The target is a type II toxin-antitoxin system VapC family toxin: MRGTSSVARLASHATGVGVADDLRWTIDTAPLLTYLAGSPQVLPRRARRALEAARAGRGRIGVCTVSLFEVALLAERGCVTLGRPFDAWCDLLERTPGLGLLPLERPHISEARALPLLRDPFDRLIAGTALALGLPLITPDRRIAGAGRLKIVW

The starting binder is a nanobody, numbered sequentially along its chain: DVQLQESGGGSVQAGGSLTLSCTASGLKFRIYLMGWYRQAPGKERELIATIDYKDSPGYKDSVQGRFIITRDNTGDNTKSTVTLQMNRLKPEDTAVYYCNTFEVLGGRQTWGQGTRVTVSS

Modelled complex:
């Protein structure tokens, strides 16, 4: 018997359990890019430890798909060099050990609406995703921590 | 496309300071994501400081608290300048210093000649 009760299914949807069972962190776009440049040594120790744990298979770091669009815009403006076409870059990102993509969903947007002091819509949606999933966010941005309910790893 | 020029290197005594500059030109847009690298004799090039598209700095532990990366946000869209202020220099900081744009997921980078920093004890 492989079915779960409808209560368990609803609870997993609300808490994010049905998304990925080893998801332990989320990450902001800027530290993600520093990590992918092969230079985690410029990240603070707590952020480095989370990335090292994920690389070693001790949980995964969720990357919001909102960050993919932010990267596309940064690459269009010459602010970051991908070294390959965007879709090929995304394929490599998805194969990076310890990372997993997080599609933007309505509960993430609902939490983002509660963060009006974050003016950058990318930051706001990423923080909303972390809140909706109940996961800490790897980010240098202390303004996000001041929103109250969000744990910061930095 | 992007032409990067490092400057400001030289010789100093341990405990001294130097300021390096990285000027990006030849583009019709601003460069928002840049890093400083260094290569000591016989060692691999290493990224030591970054400044991201939101002007948030990042530092390798060995330079944290001594080096300060900043960007000139007042320039026009034909030039962008990033500086690295290096304080409390140590002989271990002796290296050729390079700037470059960020290349993620193992992309190819083109390197200039850099600027040499020598710190004598």

All structures and binding outcomes here are computed rather than measured, so they may be mistaken.

Problem: The first candidate changes binder Arg30 to Ser and Leu33 to Val, both in CDR1. Arg30 grazes target Cys79, and binder Leu33 forms a backbone hydrogen bond with it. How does this compare with the starting design, the initial reference?

Solution: The prediction is essentially unchanged, and the reference stays. Neither new residue keeps a steady contact, which suggests that the old contacts contribute little here.

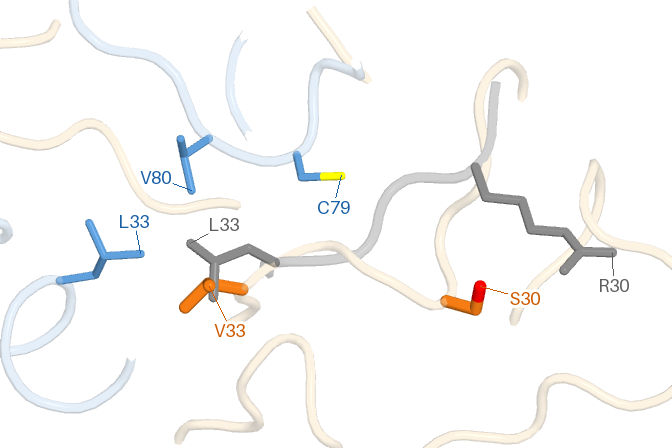
Binder Arg30 to Ser and Leu33 to Val, with old side chains gray, new ones orange, and target Leu33, Cys79 and Val80 blue. Only one of the repeated predictions is pictured each time, with dashes for its possible hydrogen bonds; the text counts only contacts that most of the models share.

Problem: In CDR3, binder Leu105 nestles among target Leu36, Trp89, Leu92 and Leu93, while its backbone hydrogen-bonds to Leu36 and Arg84. What follows from changing Leu105 to Arg?

Solution: A large predicted loss follows, and the binder can no longer be placed reliably. This hydrophobic pocket probably cannot accommodate a buried charge, especially with target Arg84 nearby.

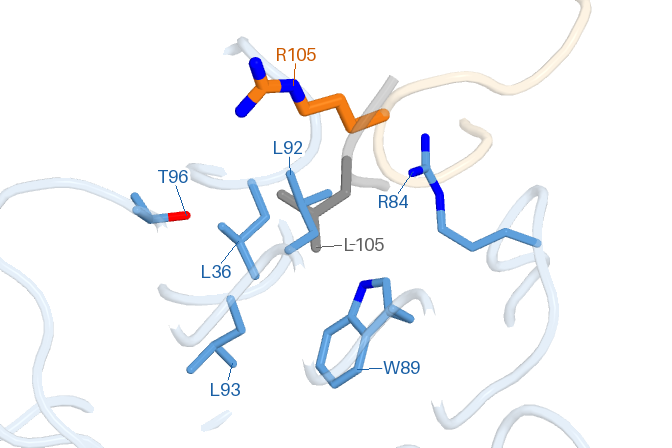
Binder Leu105 to Arg among target Leu36, Arg84, Trp89, Leu92 and Leu93.

Problem: This candidate changes binder Ile31 to Thr, Lys54 to Tyr and Gly58 to Lys. Ile31 has no lasting contact, while in CDR2 Lys54 forms a salt bridge with target Asp123 and Gly58 brushes target Val42. How does it fare?

Solution: It suffers a large predicted loss, with no dependable binding geometry. Removing the salt bridge or crowding position 58 could be responsible, but the effects cannot be separated.

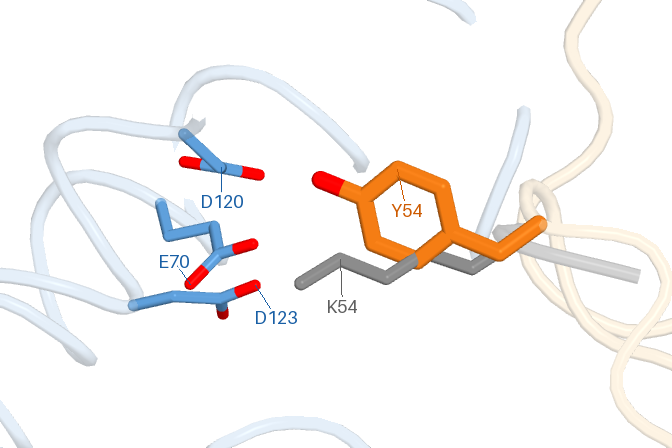
Binder Lys54 to Tyr, overlaid on the reference pose near target Glu70, Asp120 and Asp123.

Problem: Binder Phe102, in CDR3, rests against target Ala37 and shares a backbone hydrogen bond with target Thr81. What does changing Phe102 to Leu do?

Solution: It gives a predicted gain and becomes the reference. Leu102 keeps the Ala37 contact without the backbone bond, and binder Tyr53 now reaches target Leu33. A smaller hydrophobic side chain may let the neighboring loops settle more closely.

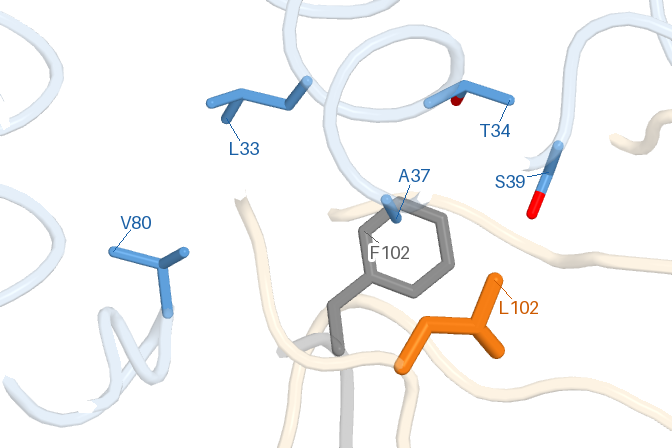
Binder Phe102 to Leu beside target Leu33, Thr34, Ala37 and Val80.

Problem: Binder Tyr59, in CDR2, pairs its backbone with that of target Val42, and binder Leu105 fills the pocket by target Trp89. What happens on changing Tyr59 to Phe and Leu105 to Ile?

Solution: The predicted loss is large, and the binder's placement becomes uncertain. Isoleucine branches next to the backbone and may fit the pocket poorly despite being hydrophobic, though this pair does not isolate it.

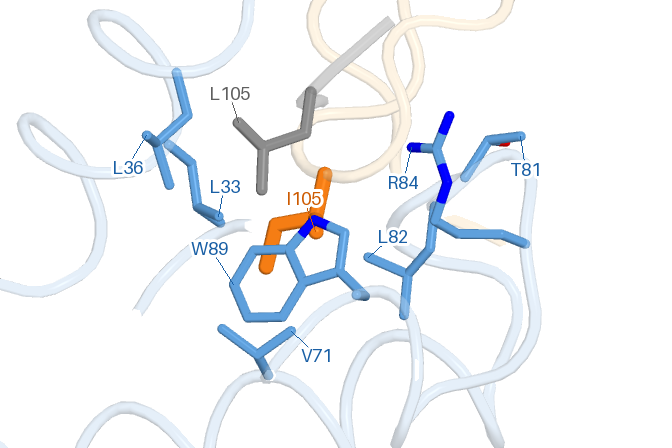
Binder Leu105 to Ile, overlaid on the reference pose near target Leu36, Arg84 and Trp89.

Problem: Binder Tyr32 lies against target Cys79 and bonds to its backbone. Binder Thr50, in CDR2, presses on target Val42, which Gly58 skims. What comes of changing Tyr32 to Trp, Thr50 to Tyr and Gly58 to Val?

Solution: The result is a large predicted loss, with no convincing complex. Every change adds bulk, so crowding, perhaps around target Val42, is a plausible cause.

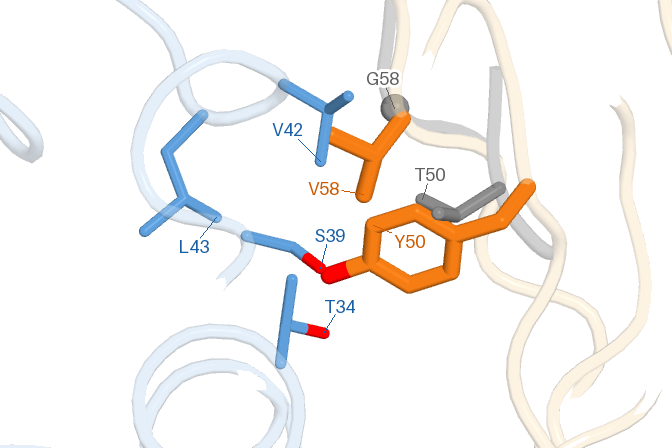
Binder Thr50 to Tyr and Gly58 to Val, overlaid on the reference pose near target Thr34, Ser39, Val42 and Leu43.

Problem: Binder Gly106, in CDR3, makes only glancing contact with target Arg84. How does changing Gly106 to Thr turn out?

Solution: This change alone brings a large predicted loss and leaves the pose unresolved. The faint contact does not explain it. Glycine may permit a backbone turn that seats the neighboring Leu105.

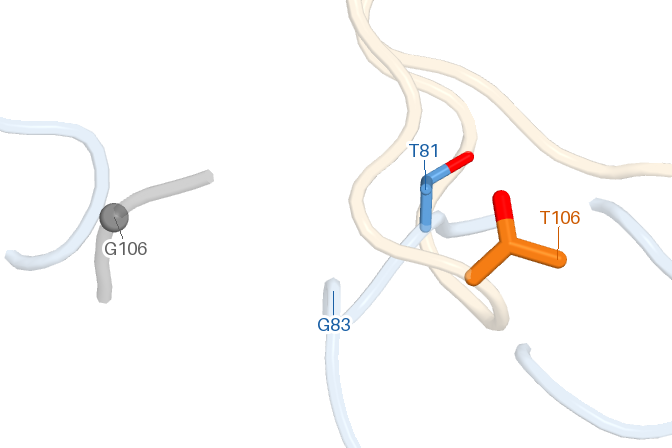
Binder Gly106 to Thr, overlaid on the reference pose near target Thr81 and Gly83.

Problem: In the reference, binder Leu33 meets target Leu33, and binder Thr50 and Gly58 lie by target Val42. What is the effect of changing binder Leu33 to Asn, Thr50 to Phe and Gly58 to Leu?

Solution: Predicted binding takes a large loss, and no trustworthy pose emerges. A polar group at a hydrophobic contact and extra bulk near Val42 are both possible causes.

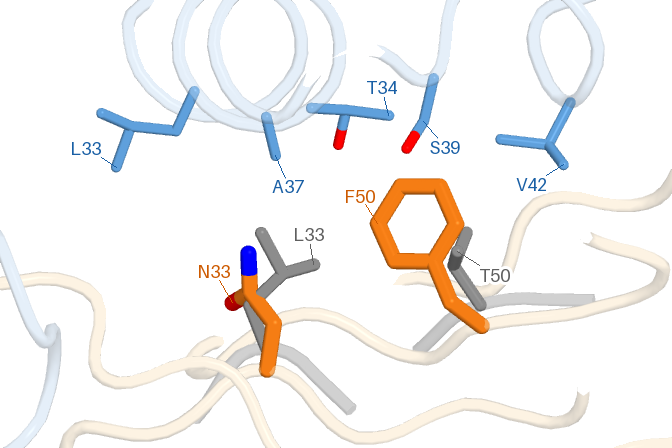
Binder Leu33 to Asn and Thr50 to Phe, overlaid on the reference pose near target Leu33, Thr34, Ala37 and Val42.

Problem: Binder Thr50 leans on target Val42. What if the only change is Thr50 to Glu?

Solution: The candidate shows a large predicted loss and has no well-defined position on the target. Glutamate probably pays heavily for shedding water beside a valine that cannot offset its charge.

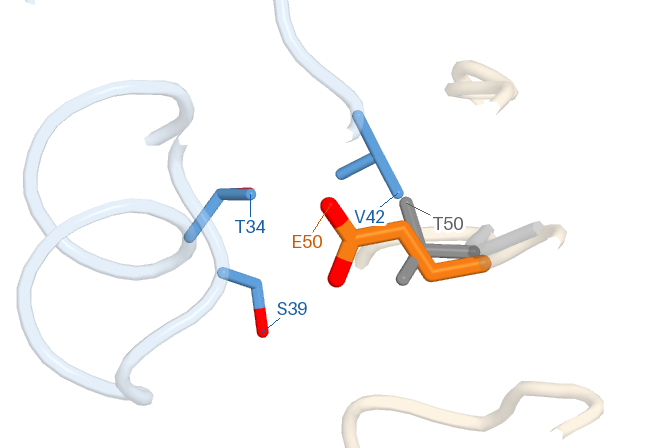
Binder Thr50 to Glu, overlaid on the reference pose near target Thr34, Ser39 and Val42.

Problem: Binder Leu33 contacts target Leu33, and binder Asp52, in CDR2, just reaches target Ala30. Where does changing binder Leu33 to Tyr and Asp52 to Trp lead?

Solution: It leads to a large predicted loss, without a reliable pose. There may be too little room against this target helix for one or both aromatic side chains.

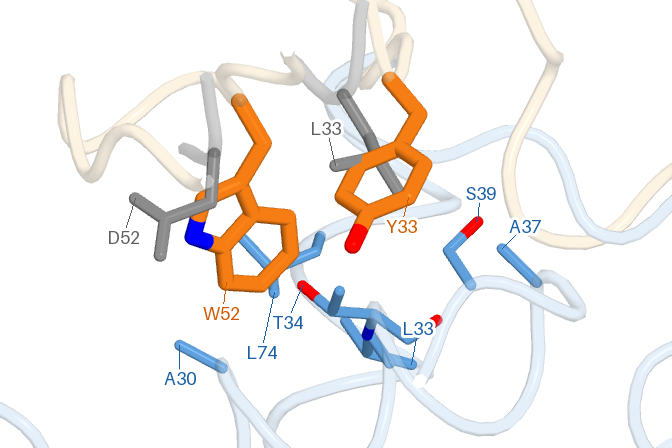
Binder Asp52 to Trp and Leu33 to Tyr, overlaid on the reference pose near target Ala30, Leu33, Thr34 and Leu74.

Problem: The next candidate changes binder Thr50 to Leu, at the contact with target Val42. How does it compare?

Solution: It comes out about level in the prediction and is not carried forward. Leu50 still meets Val42, while binder Ile31 picks up target Cys79 and binder Tyr32 picks up target Gly78. Position 50 seems to tolerate a moderate hydrophobic side chain much better than a negative charge.

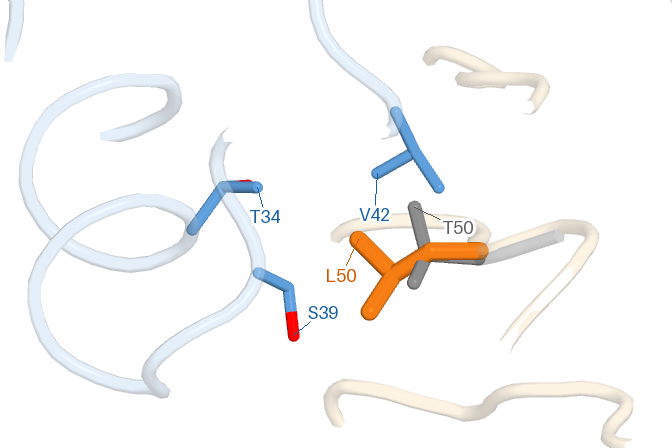
Binder Thr50 to Leu beside target Thr34, Ser39 and Val42.

Problem: Binder Tyr53, in CDR2, lies across target Ala30, Leu33 and Leu74 and hydrogen-bonds to Glu70. Binder Gly58 grazes target Val42. What results from changing Tyr53 to Leu and Gly58 to Lys?

Solution: A large loss is predicted, and the binding geometry is uncertain. Losing the ring's broad contact may matter. However, every candidate so far that replaces Gly58 also fares badly, so either change could be responsible.

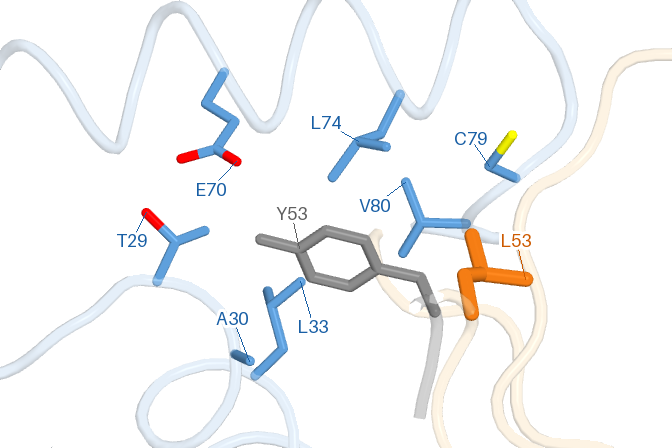
Binder Tyr53 to Leu, overlaid on the reference pose near target Ala30, Leu33, Glu70 and Leu74.

Problem: Binder Val104, in CDR3, sits against target Leu33, Leu36 and Trp89, with a backbone hydrogen bond to Thr81. What does changing Val104 to Ile bring?

Solution: Predicted binding holds about steady, and the reference is retained. Ile104 keeps those hydrophobic partners and adds target Val80, but the Thr81 bond drops out. These differences may offset each other.

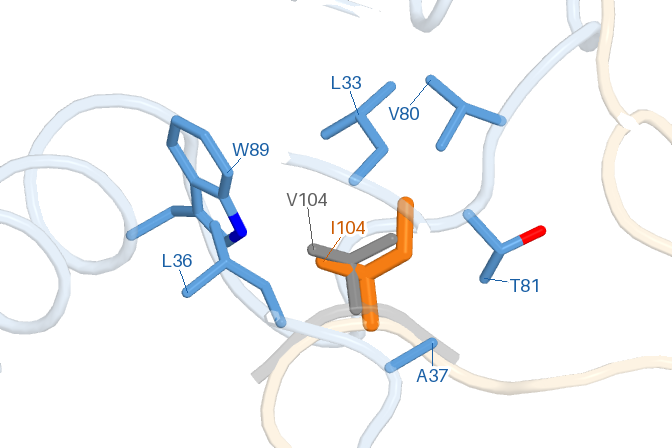
Binder Val104 to Ile among target Leu33, Leu36, Val80, Thr81 and Trp89.

Problem: Binder Glu103 rests on target Thr81, and binder Leu105 occupies the pocket of target Leu36, Trp89, Leu92 and Leu93. What happens on changing Glu103 to Gln and Leu105 to Met?

Solution: The pair yields a predicted gain and becomes the reference. Both residues keep their predecessors' contacts, and the backbone of binder Val104 gains a hydrogen bond to target Trp89. Flexible, unbranched methionine may suit the pocket in a way that charged arginine and branched isoleucine do not. Removing the charge at position 103 could equally contribute.

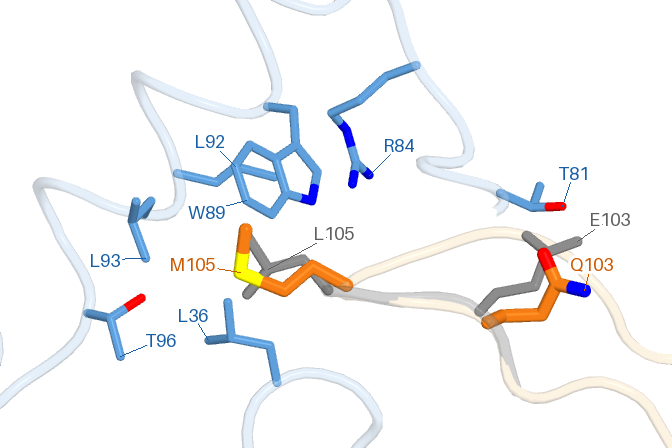
Binder Leu105 to Met and Glu103 to Gln with target Leu36, Thr81, Trp89, Leu92 and Leu93.

Problem: Binder Gly58 lightly touches target Val42, and binder Tyr59 shares a backbone hydrogen bond with it. How does a candidate changing Gly58 to Met and Tyr59 to Ile fare?

Solution: It incurs a large predicted loss. Met58 reaches target Ala30, Pro31, Thr34, Val42 and Trp154, but Ile59 lacks the backbone bond. Binder Tyr32 replaces Tyr53 against target Ala30 and Leu33, binder Leu47 gains a backbone hydrogen bond to target Gln41, and binder Asp61 loses a salt bridge with target Arg45. This suggests that the binder shifts to make room, so that new contacts come at the expense of the overall fit.

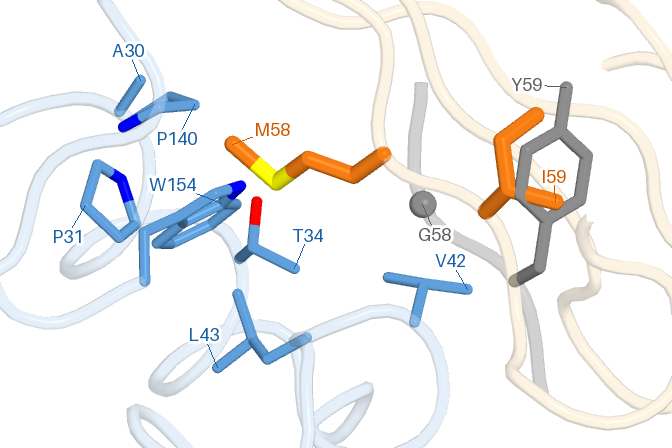
Binder Gly58 to Met and Tyr59 to Ile near target Ala30, Pro31, Thr34, Val42 and Trp154.

Problem: Binder Tyr32 contacts target Cys79, binder Ser56 in CDR2 contacts target Pro140, and binder Tyr59 bonds to the backbone of target Val42. What follows from changing Tyr32 to Asn, Ser56 to Gln and Tyr59 to Phe?

Solution: A predicted gain makes this the reference. Asn32 stays against Cys79 and adds a hydrogen bond to the backbone of target Gly78, while Gln56 and Phe59 preserve the earlier contacts. Binder Phe29 loses target Arg77, and binder Tyr53 loses target Leu33 and its bond to Glu70. The short amide of Asn32 may suit the exposed backbone of this target loop, though no change is isolated. Since Phe59 is tolerated here, Ile105 looks the likelier cause of their earlier joint loss.

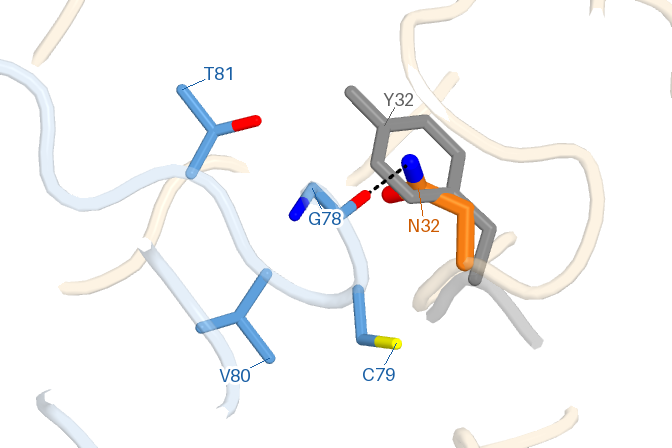
Binder Tyr32 to Asn beside target Gly78, Cys79, Val80 and Thr81.

This candidate is the best overall, a large predicted gain over the start. It carries Tyr32 to Asn, Ser56 to Gln, Tyr59 to Phe, Phe102 to Leu, Glu103 to Gln and Leu105 to Met.

Its sequence is: DVQLQESGGGSVQAGGSLTLSCTASGLKFRINLMGWYRQAPGKERELIATIDYKDQPGFKDSVQGRFIITRDNTGDNTKSTVTLQMNRLKPEDTAVYYCNTLQVMGGRQTWGQGTRVTVSS

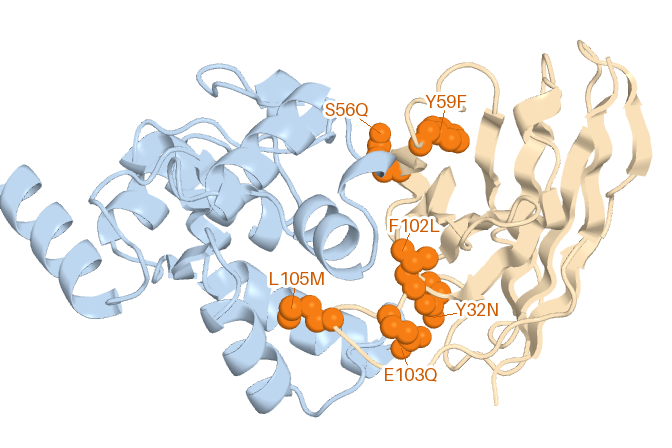
The whole final complex, with the target pale blue, the binder pale orange and side chains that differ from the start as orange spheres.

Against this target, the predictions favor a hydrophobic CDR3 anchor. Binder Val104 and Met105 cover the patch formed by target Leu33, Leu36, Trp89, Leu92 and Leu93, secured by backbone hydrogen bonds. Position 104 accepts Val or Ile, and position 105 accepts Leu or Met, with Met favored in combination with Gln103. Leu is preferred over Phe at 102, against target Ala37, and Gly over Thr at 106.

Around that anchor, the favored binder sets a small polar Asn32 against target Gly78 and Cys79, and an aromatic Tyr53 on target Ala30 and Leu74. Binder Lys54 and Asp61 form salt bridges with target Asp123 and Arg48, respectively. Beside target Val42, the predictions support Thr or Leu at binder position 50, Gly at 58, and Tyr or Phe at 59 with its backbone bond intact.

The clearest changes to avoid are Arg at 105, Glu at 50 and Thr at 106, each a large predicted loss alone. The predictions also disfavor Ile at 105, aromatic bulk at 33, 50 or 52, and every tested replacement of Gly58, although that evidence comes only from combined changes.